Shaping a nanobody against a bacterial nucleotidyltransferase domain

The starting design was a 125-residue nanobody that rested mainly on CDR2 and CDR3 against its target, a bacterial polymerase beta nucleotidyltransferase domain-containing protein. All structures here were predicted, and every change in binding was computed from them rather than measured.

Target sequence: MKYGLPINTLVKIQNVFAQHPEVEQVLLYGSRAKGNYKPGSDIDLTILGSDANEQLLSLLLTQLDDLNTPYLMDVSLYSQIDSVDLKKHIDNYGQVFYSRSLK

Starting nanobody: QVQLQESGGGTVQPGGSLKLSCSAAPEIFSDNNALGWFRQAPGQEREFVAGIKLATNRAYYADSVKGRFTISRDNAMNAVYLQMNSVKAEDTAVYYCAAATDFSMSRRLEDYDYWGQGTQVTVSS

Structure prediction before any mutation:
Amino acid sequence: MKYGLPINTLVKIQNVFAQHPEVEQVLLYGSRAKGNYKPGSDIDLTILGSDANEQLLSLLLTQLDDLNTPYLMDVSLYSQIDSVDLKKHIDNYGQVFYSRSLK
Amino acid sequence: QVQLQESGGGTVQPGGSLKLSCSAAPEIFSDNNALGWFRQAPGQEREFVAGIKLATNRAYYADSVKGRFTISRDNAMNAVYLQMNSVKAEDTAVYYCAAATDFSMSRRLEDYDYWGQGTQVTVSS
Repeated sequence: MKYGLPINTLVKIQNVFAQHPEVEQVLLYGSRAKGNYKPGSDIDLTILGSDANEQLLSLLLTQLDDLNTPYLMDVSLYSQIDSVDLKKHIDNYGQVFYSRSLK
Repeated sequence: QVQLQESGGGTVQPGGSLKLSCSAAPEIFSDNNALGWFRQAPGQEREFVAGIKLATNRAYYADSVKGRFTISRDNAMNAVYLQMNSVKAEDTAVYYCAAATDFSMSRRLEDYDYWGQGTQVTVSS
């Protein structure tokens, strides 16, 4: 268990991101990043990457949904977040969920 | 003081429409929070209907209401709305507004920190 999630669930989600080189980094935020999550809490993710755009996000949402996890997922592009409070929360509590491997 | 206040309940015919409102205190209607609707029919457990995360504007729906109900927000009024279309007898319930904190949302009622008093919706011929 990490962030209150089974390790196999984490790996499945990370493998979706790994298929897309535009995804440079993914940050986990919300209650699971703060450690005050509940069993039913959603998974809050935001994507960093200069080439990540809304078309990529739409594809990722479809692929993540196809995993059939029991969790609600909220996935966004960090560059598209307008909320000052959300950006502050991510900057203060965000955890690196996925980083692209450079070889 | 009053944190969440529902309104707009009433009697509606099957196949009809009704719009519920939830007015939130300014400290509750913030990007930190998600607002949602639950309902409870007599003798049943309170169940998730719809929710919206204010920071991202992302909406979520129970399978039983997808395509019929729409949740929306009104920043000027510090309110969320539940537009109920194509209503069925099974939609008869007390509808509750609820709020969750820390940029999180859930289908579980135990995960919500603030609750309204409820508004009755009755679907009858």

Numbering runs sequentially along each chain, not by an antibody scheme. In CDR2, Lys53 formed salt bridges with the target's Asp42, Asp44 and Asp74. Nearby, Thr56 and Arg58 also met target Asp74, and Ala55 lay against target Leu86. In CDR3, Asp102 paired with target Lys34, Phe103 rested on the target's helical Leu86 and His89, and Ser104, Met105 and Ser106 hydrogen-bonded to target Ser31, Asp42 and Gly40, respectively. CDR1 added a hydrogen bond from Asp31 to target Ser83. Each mutant was built on and compared with the baseline, meaning the best design so far.

The first mutant, T101V/M105F in CDR3, scored about level with the starting design. Position 101 had no lasting contact with the target as either threonine or valine. Phe105 kept the main-chain pairing with target Asp42 and packed against Asp42 and Leu72, while binder Thr56 lost its hydrogen bond to target Asp74. The pair was not adopted.

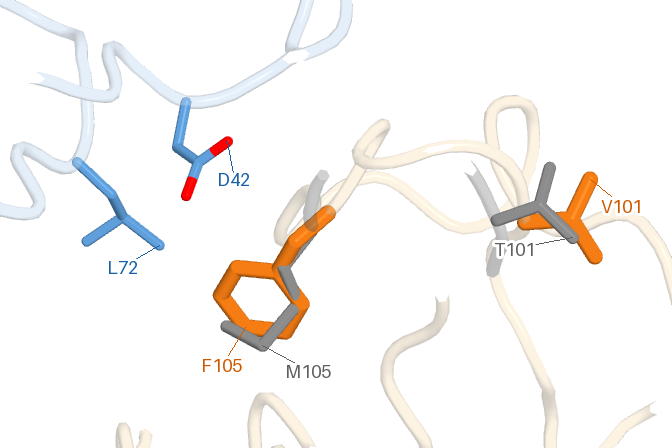
T101V/M105F near target Asp42 and Leu72, with old side chains in gray, new ones in orange and target residues in blue. These views use one predicted model apiece and draw its polar contacts as dashes; the text follows the consensus of the predictions, so the two can differ.

M105F alone also left predicted binding essentially unchanged. The same packing appeared and the same Thr56 hydrogen bond disappeared, so those changes did not require the valine. The gains and losses may have roughly cancelled, and the starting design remained the baseline.

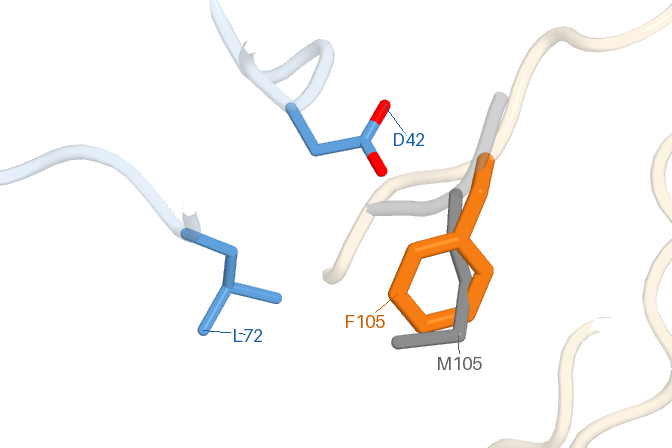
M105F beside target Asp42 and Leu72.

K53E, in CDR2, was predicted to bind far worse. The lysine had placed a positive charge among target Asp42, Asp44 and Asp74, and with glutamate the nanobody could no longer be positioned reliably. There were thus no new contacts to interpret, but adding a negative charge to an acidic cluster would be expected to turn attraction into repulsion.

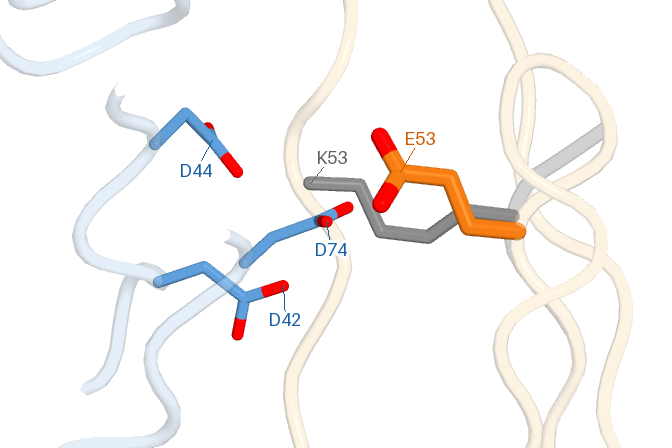
K53E with target Asp42, Asp44 and Asp74.

K53H scored far below the baseline too, again without a trustworthy binding arrangement. Histidine is shorter than lysine and mostly uncharged at neutral pH. Together, the two rejected mutants suggested that avoiding repulsion was not enough, and that the site needed the positive charge, and perhaps the reach, of lysine.

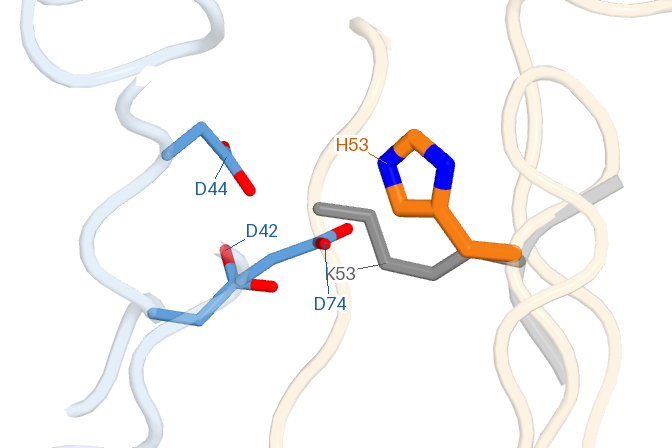
K53H with target Asp42, Asp44 and Asp74.

With A100L, in CDR3, the design scored above the baseline. Alanine had made no consistent contact, whereas the longer leucine just reached target Lys38. Elsewhere, binder Met105 settled against target Asp42 and binder Arg108 against target Pro39, although the Thr56 hydrogen bond was lost. Since the leucine's own contact was so light, the benefit may have come from a better-seated CDR3. A100L was carried forward.

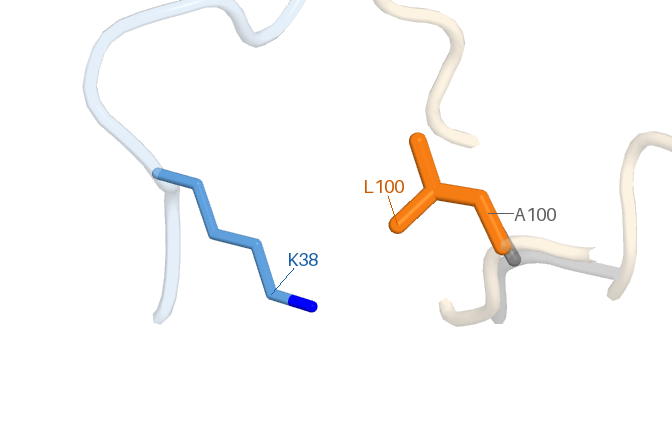
A100L next to target Lys38.

The CDR3 double mutant F103M/S104E was predicted to bind worse than this new baseline. Met103 still lay against target Leu86 and His89. Glu104 hydrogen-bonded to target Ser31 and Ser41, but brought its negative charge close to Asp42. Binder Met105 gained contact with target Leu72, while binder Asp31 and Ala55 let go of target Ser83 and Leu86. Charge repulsion and loss of the aromatic ring were both plausible causes, and this mutant could not separate them.

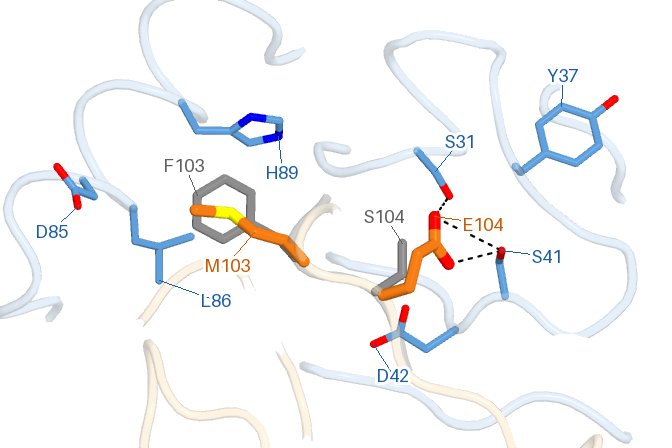
F103M/S104E among target residues including Ser31, Ser41, Asp42, Leu86 and His89.

D111E, further along CDR3, made no real difference to the score. Both acids lay against target Lys38 and hydrogen-bonded to the Gly40 backbone. Glutamate added packing against Gly40 but lacked the main-chain hydrogen bond to Lys38. Binder Thr56 regained its hold on target Asp74, and binder Asp31 was no longer close to the like-charged target Asp85. These shifts brought no net advantage, and Asp111 stayed.

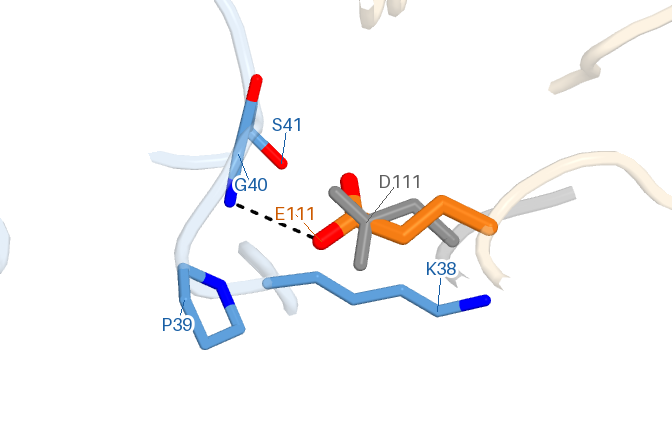
D111E along the target loop from Lys38 to Ser41.

M105N scored below the baseline. Asparagine kept methionine's hydrogen bonds and packing with target Asp42, and binder Thr56 even recovered its bond to target Asp74, so the contacts did not explain the decline. Given that phenylalanine had been tolerated, one possibility was that this position preferred a large nonpolar side chain to a small polar one.

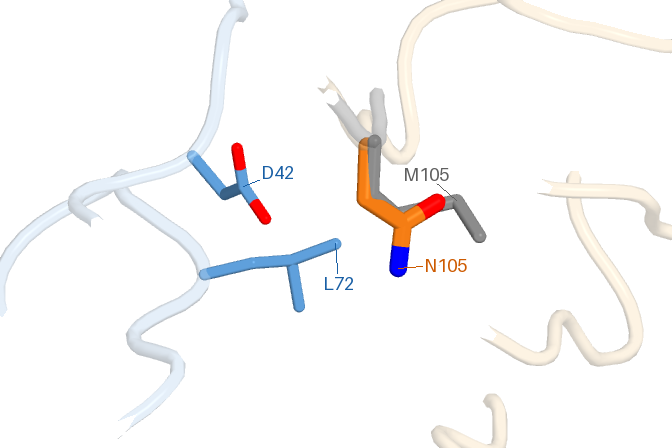
M105N beside target Asp42 and Leu72.

T56R/M105F, combining mutations in CDR2 and CDR3, was predicted to bind far better. In the baseline, Thr56 only grazed target Asp74 and Leu86. Arg56 formed a salt bridge with Asp74 and lay against Ser76 and Leu86, a good use of a long side chain with a charged tip. Phe105 again reached target Leu72. Binder Lys53 lost its packing against target Asp74, and binder Ser104 its hydrogen bond to target Ser31.

Because M105F alone had been neutral, the added positive charge at the acidic cluster was an appealing explanation. However, that comparison used an earlier baseline and T56R was never tried alone, so the gain could be assigned only to the pair. Both mutations joined A100L in the baseline.

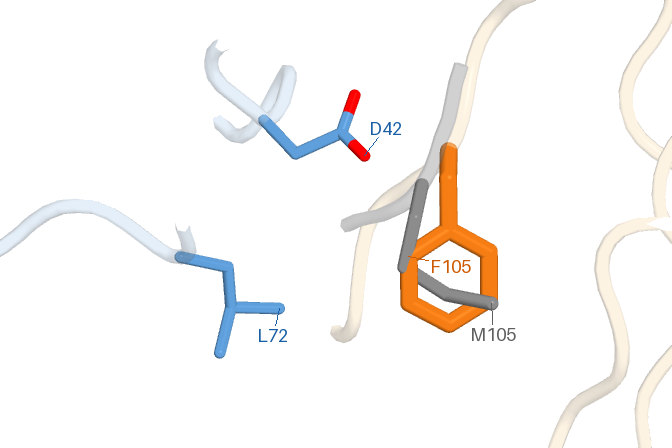
The M105F mutation with target Asp42 and Leu72.

D31H/D111Y, spanning CDR1 and CDR3, scored far below the baseline. His31 removed a negative charge near target Asp85, but gave up the hydrogen bond to Ser83 and made only glancing contact. Tyr111 preserved the aspartate's interactions with target Lys38 and Gly40 and added packing against Gly40. Elsewhere in CDR3, Asp102 and Phe103 lost packing with target Lys34 and Leu86, and Ser106 lost its hydrogen bond to target Gly40. This suggested a disturbed loop, though either mutation could have been responsible.

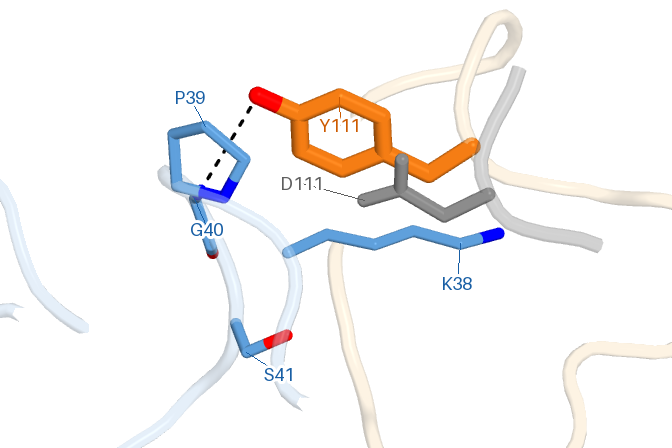
D111Y along the target loop from Lys38 to Ser41.

For N32D, in CDR1, predicted binding was about the same. Asparagine had only brushed target Asp85, and aspartate placed a like charge near it. The lack of a clear penalty may have reflected a peripheral position where water could screen the charges. The baseline kept Asn32.

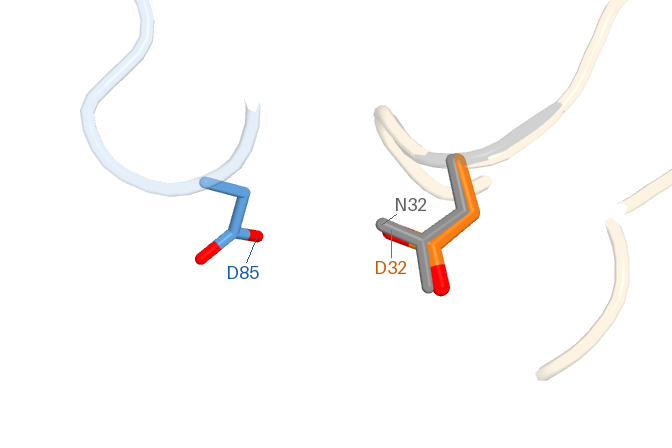
N32D near target Asp85.

T101V, now on its own, scored on a par with the baseline and was not retained. As before, neither side chain engaged the target steadily. Valine resembles threonine in shape but lacks its hydroxyl, which apparently mattered little at this CDR3 position.

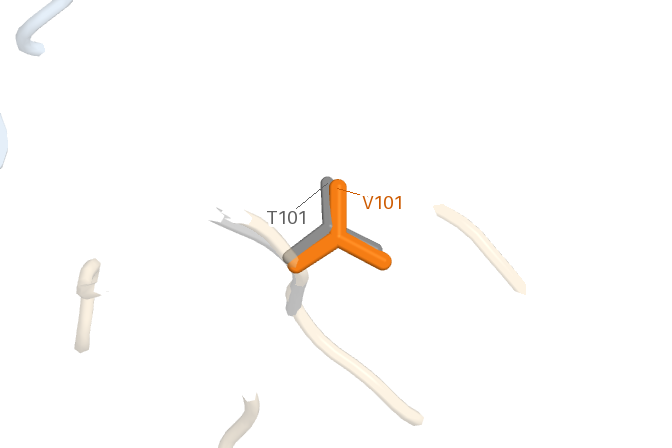
T101V, with no target residue close enough to be drawn.

N33Y, in CDR1, was predicted to bind better. Neither asparagine nor tyrosine made a stable contact with the target, so direct interaction did not account for the gain. Instead, binder Arg58 gained packing against target Asp74, and binder Asp102 gained packing and a main-chain hydrogen bond with target Ser31, while Phe105 lost its packing against target Asp42. The ring may have supported the neighboring loops from within the nanobody. N33Y entered the baseline.

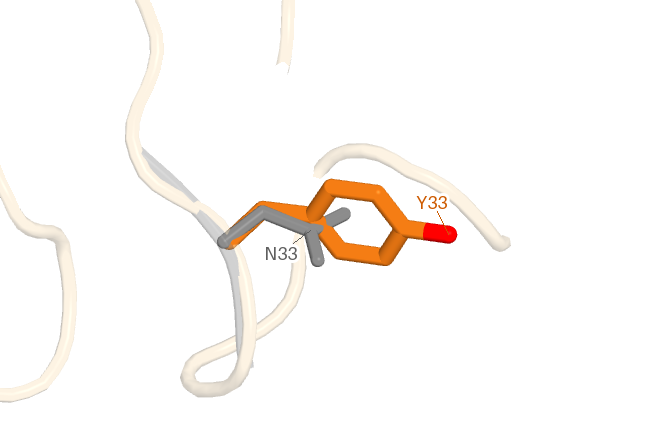
N33Y, with no target residue near enough to be shown.

Y60S, in CDR2, scored neither clearly above nor below the baseline. Tyr60 had lain against target Leu72 in the starting design, but by now it only skimmed Asp42 and Asp74. Serine made no persistent contact, suggesting that the ring had been contributing little. The baseline was unchanged.

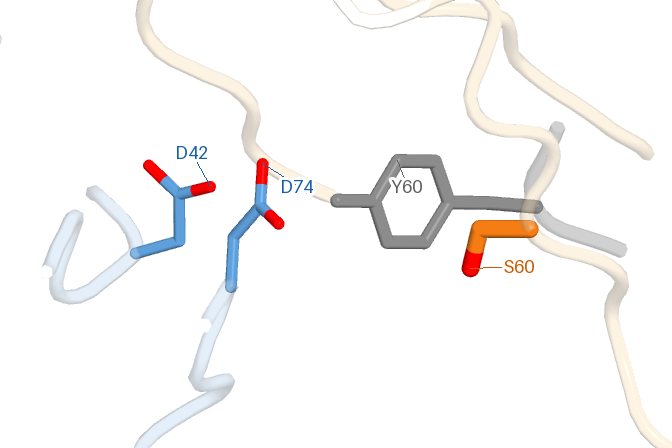
Y60S with target Asp42 and Asp74.

The CDR3 mutation R108Q left the score much as it was and was not kept. Arginine had rested against target Pro39 and Gly40, and glutamine retained only the Gly40 contact. This arginine had formed no salt bridge with the target, which may explain why its charge was dispensable.

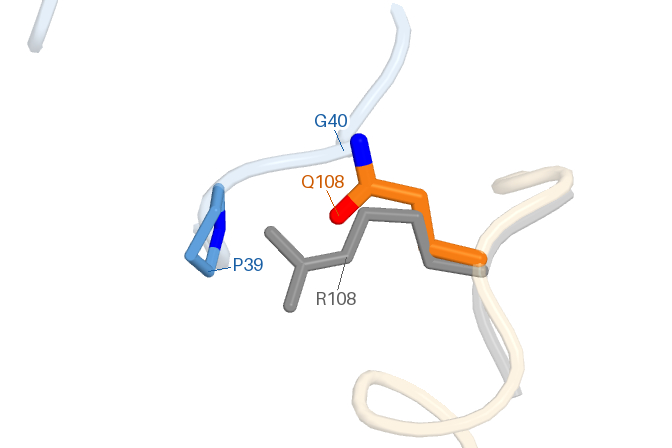
R108Q beside target Pro39 and Gly40.

At the adjacent position, R107Y was predicted to bind about as well as the baseline. Both side chains leaned on target Leu72, and an aromatic ring presumably offered the leucine much the same nonpolar surface as the stem of arginine. Arg107 stayed.

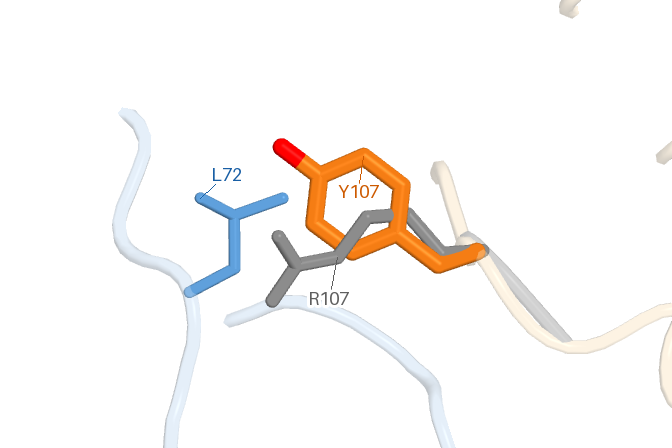
R107Y next to target Leu72.

The best design overall therefore carried N33Y/T56R/A100L/M105F. It scored far above the starting nanobody, and its interface was predicted with confidence.

Final nanobody: QVQLQESGGGTVQPGGSLKLSCSAAPEIFSDNYALGWFRQAPGQEREFVAGIKLARNRAYYADSVKGRFTISRDNAMNAVYLQMNSVKAEDTAVYYCAALTDFSFSRRLEDYDYWGQGTQVTVSS

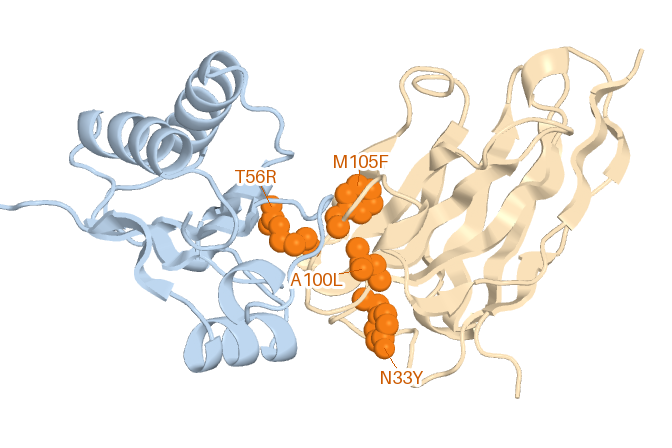
The final complex, with the target in pale blue, the binder in pale orange and the side chains that differ from the start as orange spheres.

Against this target, the predictions favored a positively charged CDR2 facing the acidic cluster of Asp42, Asp44 and Asp74. Binder Lys53 was central, and Arg56 and Arg58 both ended in salt bridges with target Asp74. CDR3 carried most of the remaining interface. Its acids Asp102 and Asp113 paired with target Lys34 and Lys38, its small Ser104 and Ser106 hydrogen-bonded to target Ser31 and Gly40, and Phe103 lay against target Tyr29, Asp85, Leu86 and His89. Position 105 paired its backbone with target Asp42 and suited methionine or phenylalanine, while position 111 accepted either acid. Leucine at 100 and tyrosine at 33 were also favored, probably in part as supports for the binding loops.

Binder positions 32, 60, 101, 107 and 108 tolerated the substitutions tried but gained nothing from them. The predictions argued most strongly against removing the positive charge at 53 and against the D31H/D111Y combination. They also disfavored a small polar residue at 105, and the F103M/S104E pair, which put an acid beside target Asp42.